Single-residue edits to a minibinder against a thioredoxin-like fold protein

The target was a thioredoxin-like fold domain-containing protein from Candidatus Hadarchaeia.

Target sequence: MADVRIEVFVAWPPTSQCKKLIDTVKKVVAEFGERIEVDIYYRGQPYPVEPTAGFIAARKTLFIPAILVDGKVLAEKELPTEETLREVIKNKLGVFT

Starting binder sequence: NIIYRIRYLIRNPNRENRESRYRFRDGMRRVAREARRRLGDRAEVLRALEMILESAENVSEAGDDPEDIKALFDAAIELLRRLLGLLQ

Folding the sequences together gives this model.
């Protein structure tokens, strides 16, 4: 079981900004290995897994692209920086330099 | 006439500016609501209408990249064609 769950919510077909968020998440998550679960939801398509309660609660008002960490919205419409995402993950895992 | 409205949307995918895209979204929402009343609550119909409503939101949130906008409108038009088929 993963220690941190990231949910990414994007358009179908994904726009260039949606793709950029996905690429950013994949790049950053690779630094932490299997401790991070990443679930990508395409709006209008069946979801591959059951979303968190936080996603379900926020979904009606989310602007895409959006990213949630452990069921809480980190960013919507505007992309987080790699550094912001990395620091949020580190804090969740209790990993500090 | 709902069939006429659907055909109008398919033939006139005006995506020139943000306001035109919002009007297209609103047109999609309108035809989905009207089709629901006509076609009833079968699972196939409800799924098709949900996809149209979600696509309408995607269209309105497309940003400014012309290729992104075109791809979203093409997807929306395909769903509208499927709805047209269900009504005929």
């Amino acid at each position: 079981m993963a220690d941190v769950r990231i949910e990414v919510f994007v358009a179908w077909p994904p726009t260039s900004q949606c793709k950029k968020l996905i690429d950013t998440v994949k790049k950053v998550v690779a630094e932490f290995g299997e401790r991070i679960e990443v679930d990508i939801y395409y709006r209008g398509q069946p979801y591959p897994v059951e979303p968190t309660a936080g996603f379900i609660a926020a979904r009606k008002t989310l602007f895409i692209p959006a990213i949630l960490v452990d069921g809480k919205v980190l960013a919507e419409k505007e992309l987080p920086t790699e550094e912001t995402l990395r620091e949020v993950i580190k804090n969740k895992l209790g990993v500090f330099t | 006439n709902i069939i006429y409205r659907i055909r109008y949307l398919i033939r006139n995918p005006n995506r020139e500016n943000r306001e035109s895209r919002y009007r297209f979204r609103d047109g999609m929402r309108r035809v989905a609501r009207e089709a629901r009343r006509r076609l009833g609550d079968r699972a196939e119909v409800l799924r098709a209408l949900e996809m149209i409503l979600e696509s309408a939101e995607n269209v309105s949130e497309a940003g400014d990249d012309p290729e992104d906008i075109k791809a979203l409108f093409d997807a929306a038009i395909e769903l509208l064609r499927r709805l047209l088929g269900l009504l005929q």

All structures and effects on binding described here were computed predictions, not measurements.

(1) The first trial, L72A, greatly weakened predicted affinity for the target relative to the starting design. L72, on helix 4 of the binder, had rested against the ring of target P13, and with alanine in its place the binder could no longer be positioned reliably. Alanine keeps only a methyl group, so it probably fell short of the nonpolar surface that leucine had covered. The starting design remained the current lead.

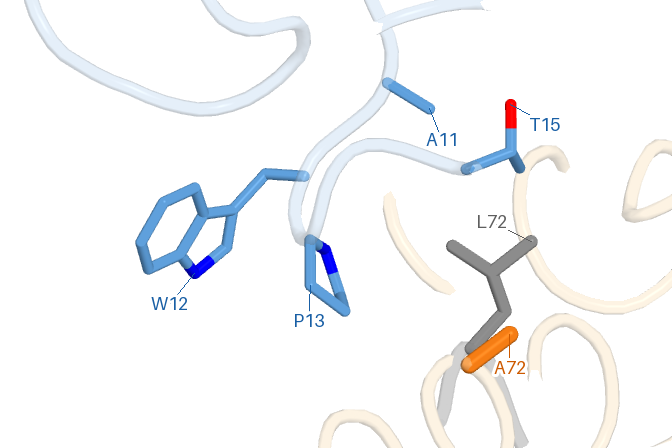
Binder edit L72A near target A11, W12, P13 and T15, with the old side chain in gray, the new one in orange and target residues in blue. Here and below, any dashes link polar atoms that lie close in one sampled model; the discussion ignores those that don't recur across predictions.

(2) Under E61I, on helix 3, modelled binding was impaired. Binder E61 had formed a salt bridge with target R43 and both touched target I64 and hydrogen-bonded to its backbone. Isoleucine, which has no polar side-chain atoms, kept only the packing. Target R43 gained a salt bridge with binder E54 and contact with binder E57, but its side chain lost a hydrogen bond to binder N58. The rearrangement apparently did not compensate, and the edit was dropped.

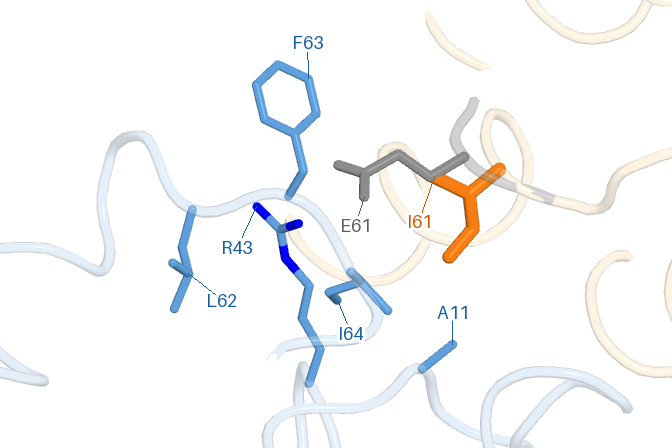
Binder edit E61I with target A11, R43, L62, F63 and I64.

(3) Engineered into the current lead, L72Q was predicted to loosen binding severely. The binder's contact with target P13 gave way to a complex too uncertain to interpret. Glutamine is close to leucine in size but ends in a polar amide, which suggested that bulk alone was not enough beside the proline ring. Leucine was retained.

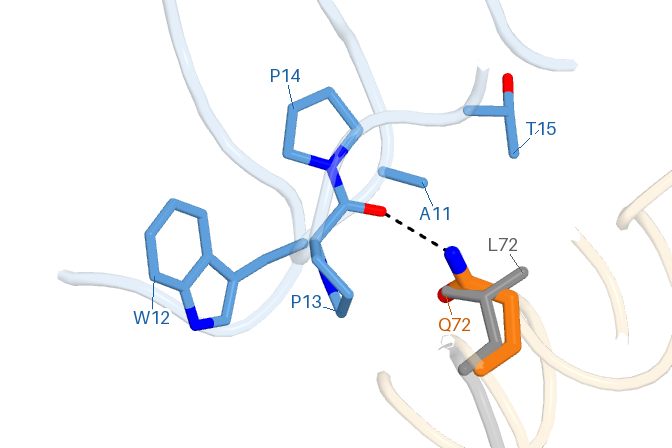
Binder edit L72Q beside the target stretch from A11 to T15.

(4) Bearing N58D on helix 3, the binder was expected to bind far less strongly. Its N58 had lain against target A11 and hydrogen-bonded to the backbone of target W12 and R43, as well as to the R43 side chain. The variant had no dependable placement and was discarded. Aspartate has nearly the shape of asparagine but cannot donate a side-chain hydrogen bond, and its charge may have been costly to bury near backbone carbonyls.

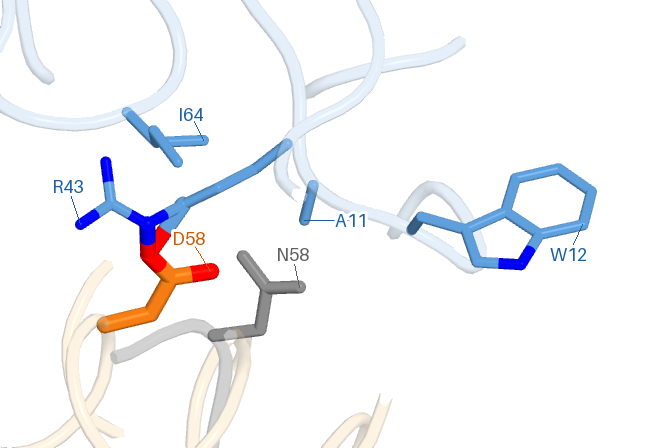
Binder edit N58D among target A11, W12, R43 and I64.

(5) When N58W was introduced into the current lead, computed binding was sharply weakened. No well-defined arrangement replaced the asparagine's contacts with target A11, W12 and R43. The indole ring was probably too large for a site so near the target backbone, and it could not reproduce the amide's pairing of donor and acceptor. The binder kept N58.

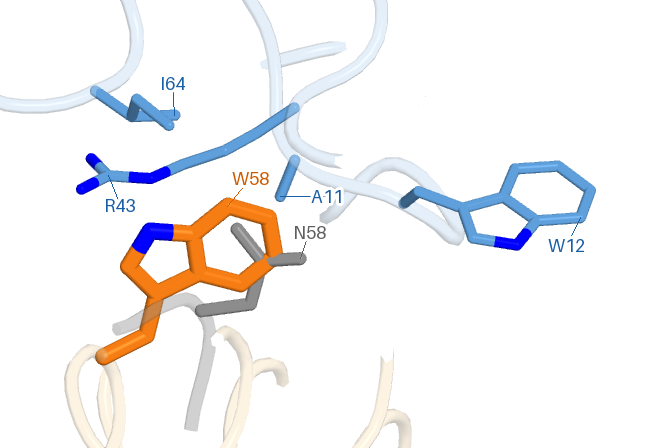
Binder edit N58W among target A11, W12, R43 and I64.

(6) The A75G variant, altered on helix 4, was judged highly detrimental to predicted binding. Binder A75 had only grazed target P13, yet without its methyl group the binder's position became uncertain. So marginal a contact did not readily explain the loss. Glycine favors helices much less than alanine does, and may have unsettled the helix carrying binder D68 and L72. The edit was not kept.

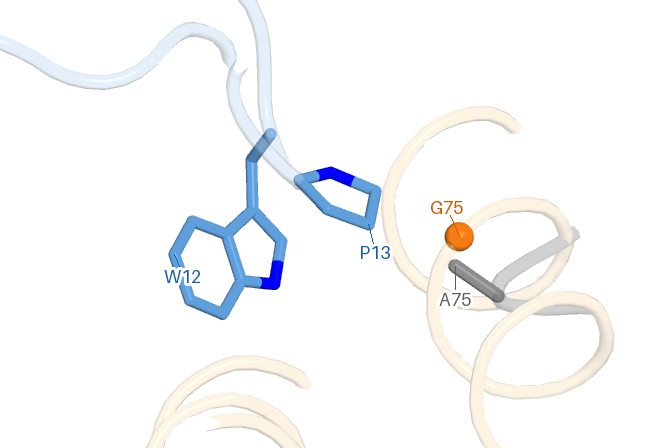
Binder edit A75G near target W12 and P13.

(7) L72F markedly weakened predicted affinity and was set aside. Where the binder's leucine had met target P13, phenylalanine yielded no trustworthy complex. Aromatic rings often stack well on proline, but this site seemed to require a particular shape as well as nonpolar character, and the larger, flat ring may not have fitted.

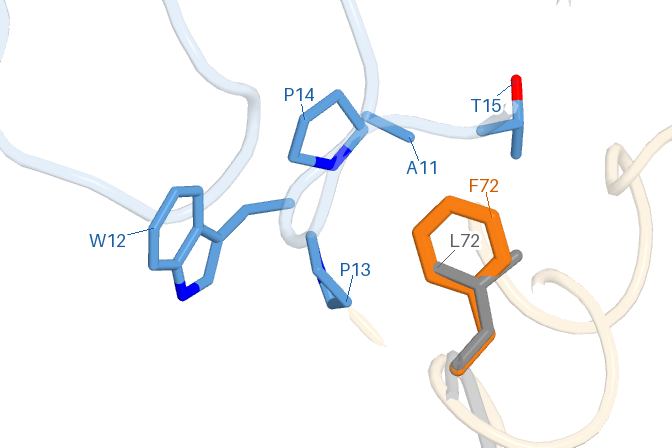
Binder edit L72F laid onto the earlier design's pose, with target A11 to T15.

(8) Under E54D, on helix 3, predicted binding was improved. Binder E54 had lain against target R43 and G44 and formed a salt bridge with target R59. Aspartate preserved these contacts and added a hydrogen bond to the backbone of target G44. Shortening the side chain by a methylene probably placed the carboxylate better against this loop, with less flexibility to lose on binding. The E54D design became the current lead.

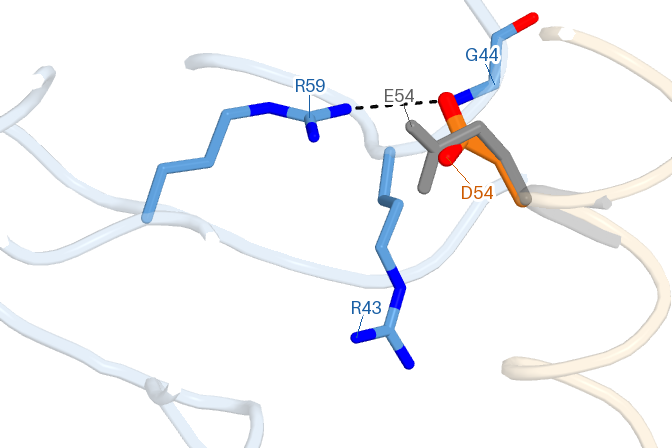
Binder edit E54D with target R43, G44 and R59.

(9) Built into the current lead, D68Q on helix 4 greatly loosened modelled binding. Binder D68 had sat against target T15 and S16, hydrogen-bonding to both the backbone and the side chain of S16. With glutamine, the binder could not be placed with any certainty. A compact carboxylate suits a backbone NH and a neighboring hydroxyl, and the longer, neutral amide probably matched them poorly. The edit was rejected.

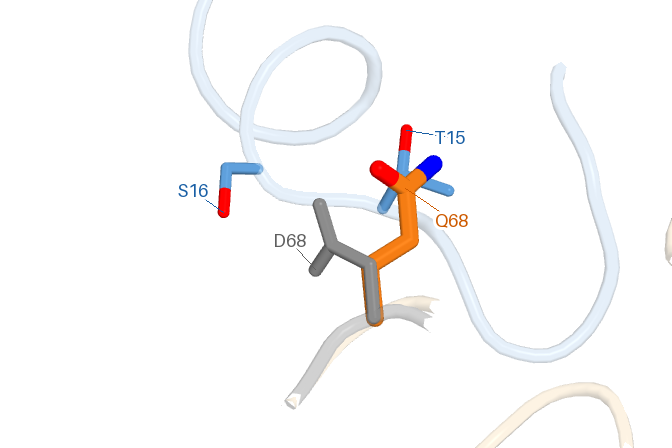
Binder edit D68Q laid onto the earlier design's pose, with target T15 and S16.

(10) Carrying E61F, the binder was predicted to bind less strongly. In the current lead, the steady contact of binder E61 was its salt bridge with target R43, which phenylalanine exchanged for packing against target F63. The aromatic contact was apparently worth less than the charge pair, in keeping with the result for isoleucine, and glutamate stayed.

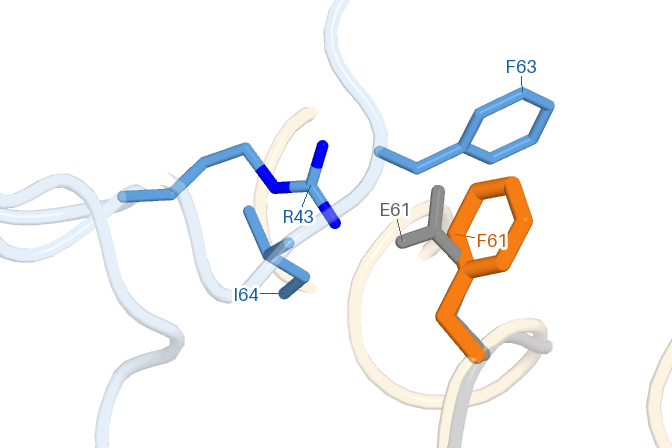
Binder edit E61F with target R43, F63 and I64.

(11) When E57Y was introduced on helix 3, computed binding fell steeply. Binder E57 had only brushed target R43, but the tyrosine variant had no reliable binding geometry. With little direct contact to lose, the likelier cause was the added ring, which may have crowded the arginine that binder D54, N58 and E61 all engaged. The current lead was unchanged.

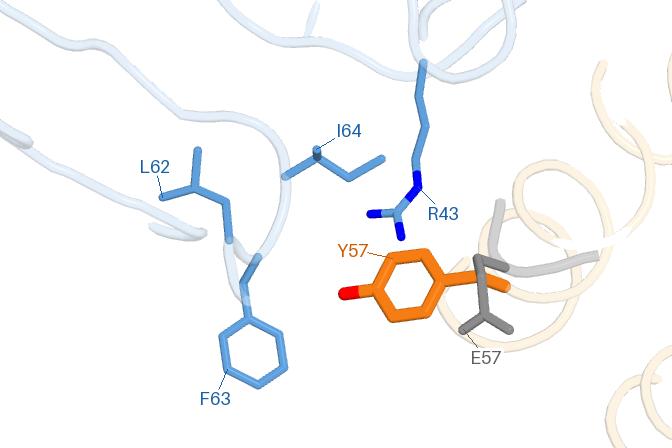
Binder edit E57Y with target R43, L62, F63 and I64.

(12) The E57A variant was assessed next, and the predicted effect on binding was beneficial. Like glutamate, alanine made only glancing contact with target R43, while binder E61 gained packing against target I64. The benefit therefore seemed indirect: a small, helix-favoring residue may have let its neighbors settle, or eased repulsion between acidic side chains along helix 3. E57A was carried forward together with E54D.

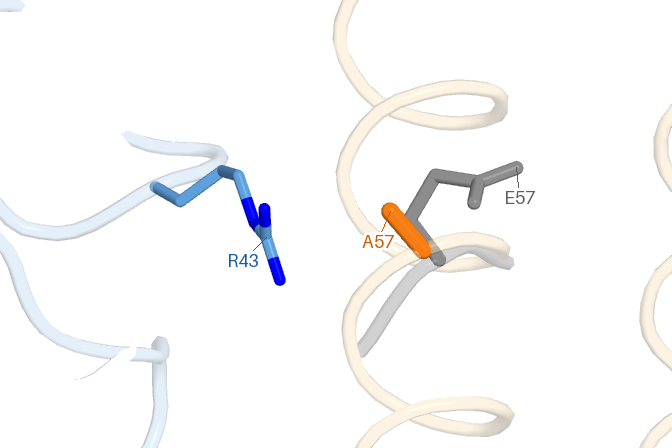
Binder edit E57A beside target R43.

(13) L72D drastically weakened predicted affinity and was not adopted. The binder's leucine had still covered target P13 in the current lead, whereas the aspartate variant could not be docked convincingly. A short, charged side chain is costly to remove from water, and a proline ring offers no hydrogen-bond donor in return, which plausibly accounted for the loss.

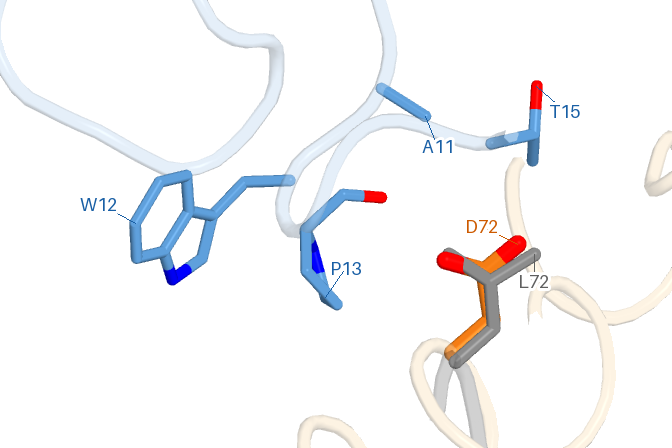
Binder edit L72D laid onto the earlier design's pose, with target A11, W12, P13 and T15.

(14) Under L72F, now tested in a design containing E54D and E57A, modelled binding was again severely impaired. As before, replacing the leucine that met target P13 left the arrangement of the partners in doubt. The gains on binder helix 3 had evidently not made this site on helix 4 more tolerant of a ring, and leucine remained.

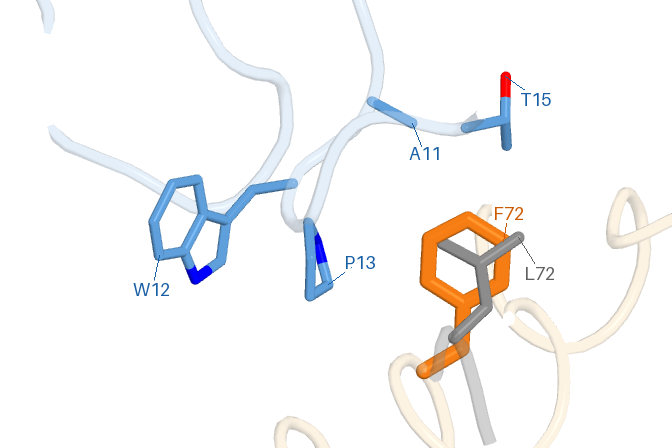
Binder edit L72F near target A11, W12, P13 and T15.

(15) Engineered into the current lead, E61V was computed to loosen binding greatly. Binder E61 had combined a salt bridge to target R43, packing against target F63 and I64, and a hydrogen bond to the I64 backbone. Valine retained only the I64 packing, and binder D54 also lost its hydrogen bond to the backbone of target G44. The short, uncharged side chain presumably could not span these target loops, and the edit was dropped.

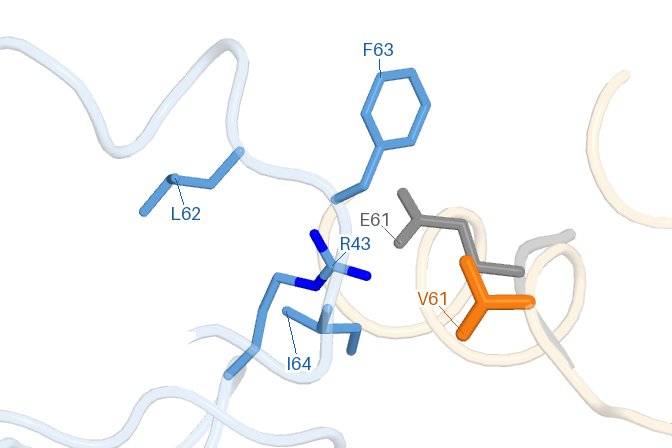
Binder edit E61V with target R43, L62, F63 and I64.

(16) Bearing D68E, the binder was expected to bind less strongly. Glutamate kept the hydrogen bonds to target S16 and the contact with target T15, but no longer lay snugly against S16. Binder E50 gained a salt bridge with target R59, and binder M51 met target G44 and Q45. However, binder N58 lost its hydrogen bond to the target W12 backbone, and binder E61 lost its contact with target F63 and its bond to the target I64 backbone. The extra methylene seemed to shift the binder at the expense of more valuable contacts, so aspartate was kept.

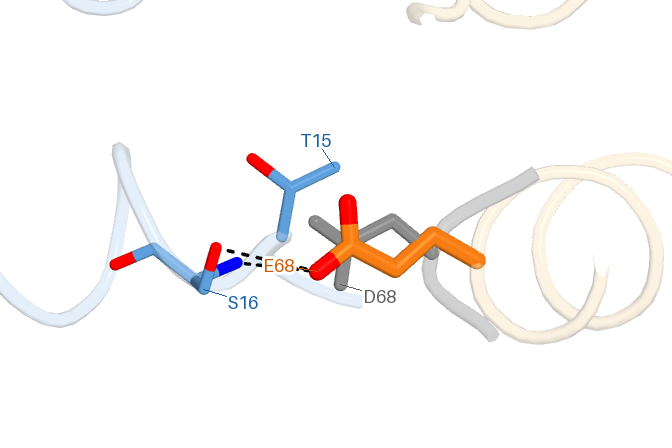
Binder edit D68E beside target T15 and S16.

(17) When L72R was introduced into the current lead, predicted binding was much weakened. The binder's packing against target P13 was replaced by no credible bound arrangement. Although arginine has an aliphatic stem, its length and charged tip probably made it a poor substitute for the compact, nonpolar end of leucine. The edit was discarded.

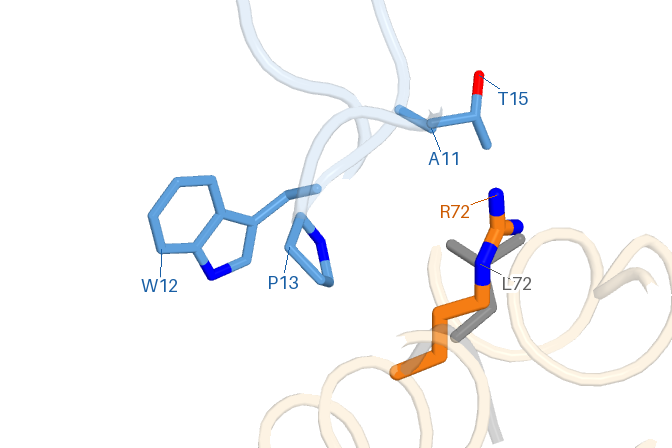
Binder edit L72R near target A11, W12, P13 and T15.

(18) The V59I variant, altered on binder helix 3, was judged beneficial to predicted binding. Neither valine nor isoleucine made lasting contact with the target, so the contacts did not explain the gain. The added carbon may have improved packing within the binder and steadied the helix bearing N58 and E61. V59I joined E54D and E57A in the current lead.

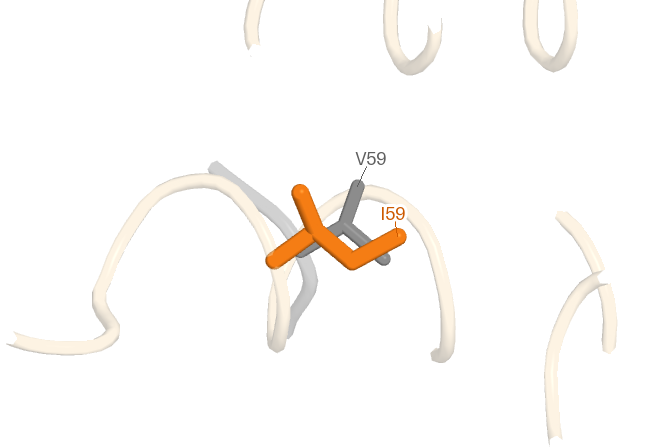
Binder edit V59I, with no target residue close enough to be drawn.

(19) A57V substantially weakened predicted affinity, a large loss for a small addition. The binder's alanine had scarcely reached target R43, whereas valine pressed against it, and binder N58 gained packing against the same arginine. These extra contacts did not account for the decline. As suggested for tyrosine, bulk near the helix may have crowded target R43, and valine's branching also suits a helix less well than alanine does. The edit was not kept.

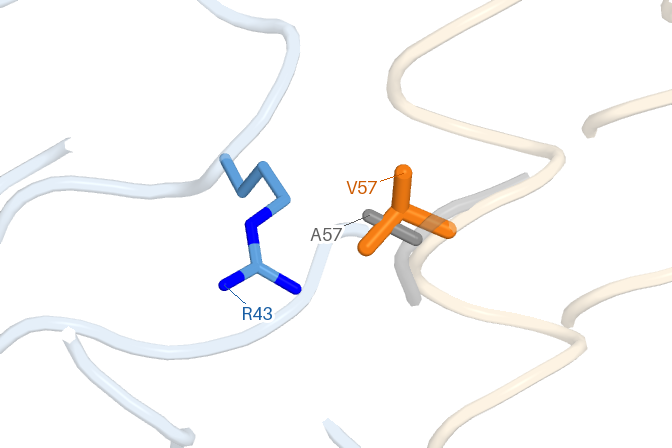
Binder edit A57V beside target R43.

The best design overall was E54D+E57A+V59I. It was predicted to bind far better than the starting design, and its interface was modelled with confidence.

Final binder sequence: NIIYRIRYLIRNPNRENRESRYRFRDGMRRVAREARRRLGDRAEVLRALEMILDSAANISEAGDDPEDIKALFDAAIELLRRLLGLLQ

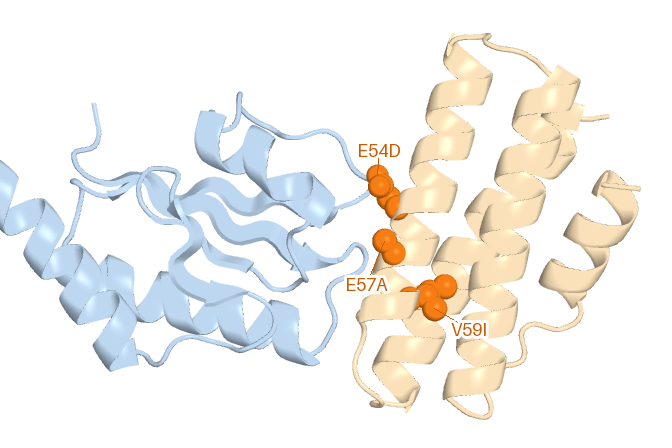
The whole final complex, with the target in pale blue, the binder in pale orange and the side chains that differ from the start as orange spheres.

The predictions favored an interface carried by binder positions 54, 58 and 61 on helix 3 and positions 68 and 72 on helix 4, much of it made of polar side chains matched to the target's backbone. At 54 they preferred aspartate to glutamate, lying against target R43 and G44 and bonding to the G44 backbone; its earlier salt bridge with target R59 was not among the final contacts. At 58 they favored asparagine's small, neutral amide against target A11, W12 and R43, over either a carboxylate or a large ring. At 61 they favored glutamate, which linked target R43 to F63 and I64, and every hydrophobic replacement tried lost the salt bridge and fared worse. At 68 they favored the short carboxylate of aspartate against target T15 and S16, with extra length disfavored even when the charge was kept. At 72 they favored leucine against target P13, over smaller, polar, charged and aromatic alternatives alike.

Around these positions, the predictions favored alanine at binder position 57, isoleucine at 59 and alanine rather than glycine at 75. They argued against tyrosine or valine at 57, beside target R43, and against trading well-placed hydrogen bonds and charge pairs for nonpolar contact. On this target, additional contacts did not reliably improve predicted binding, and the gains came from modest edits that left binder N58, E61, D68 and L72 in place.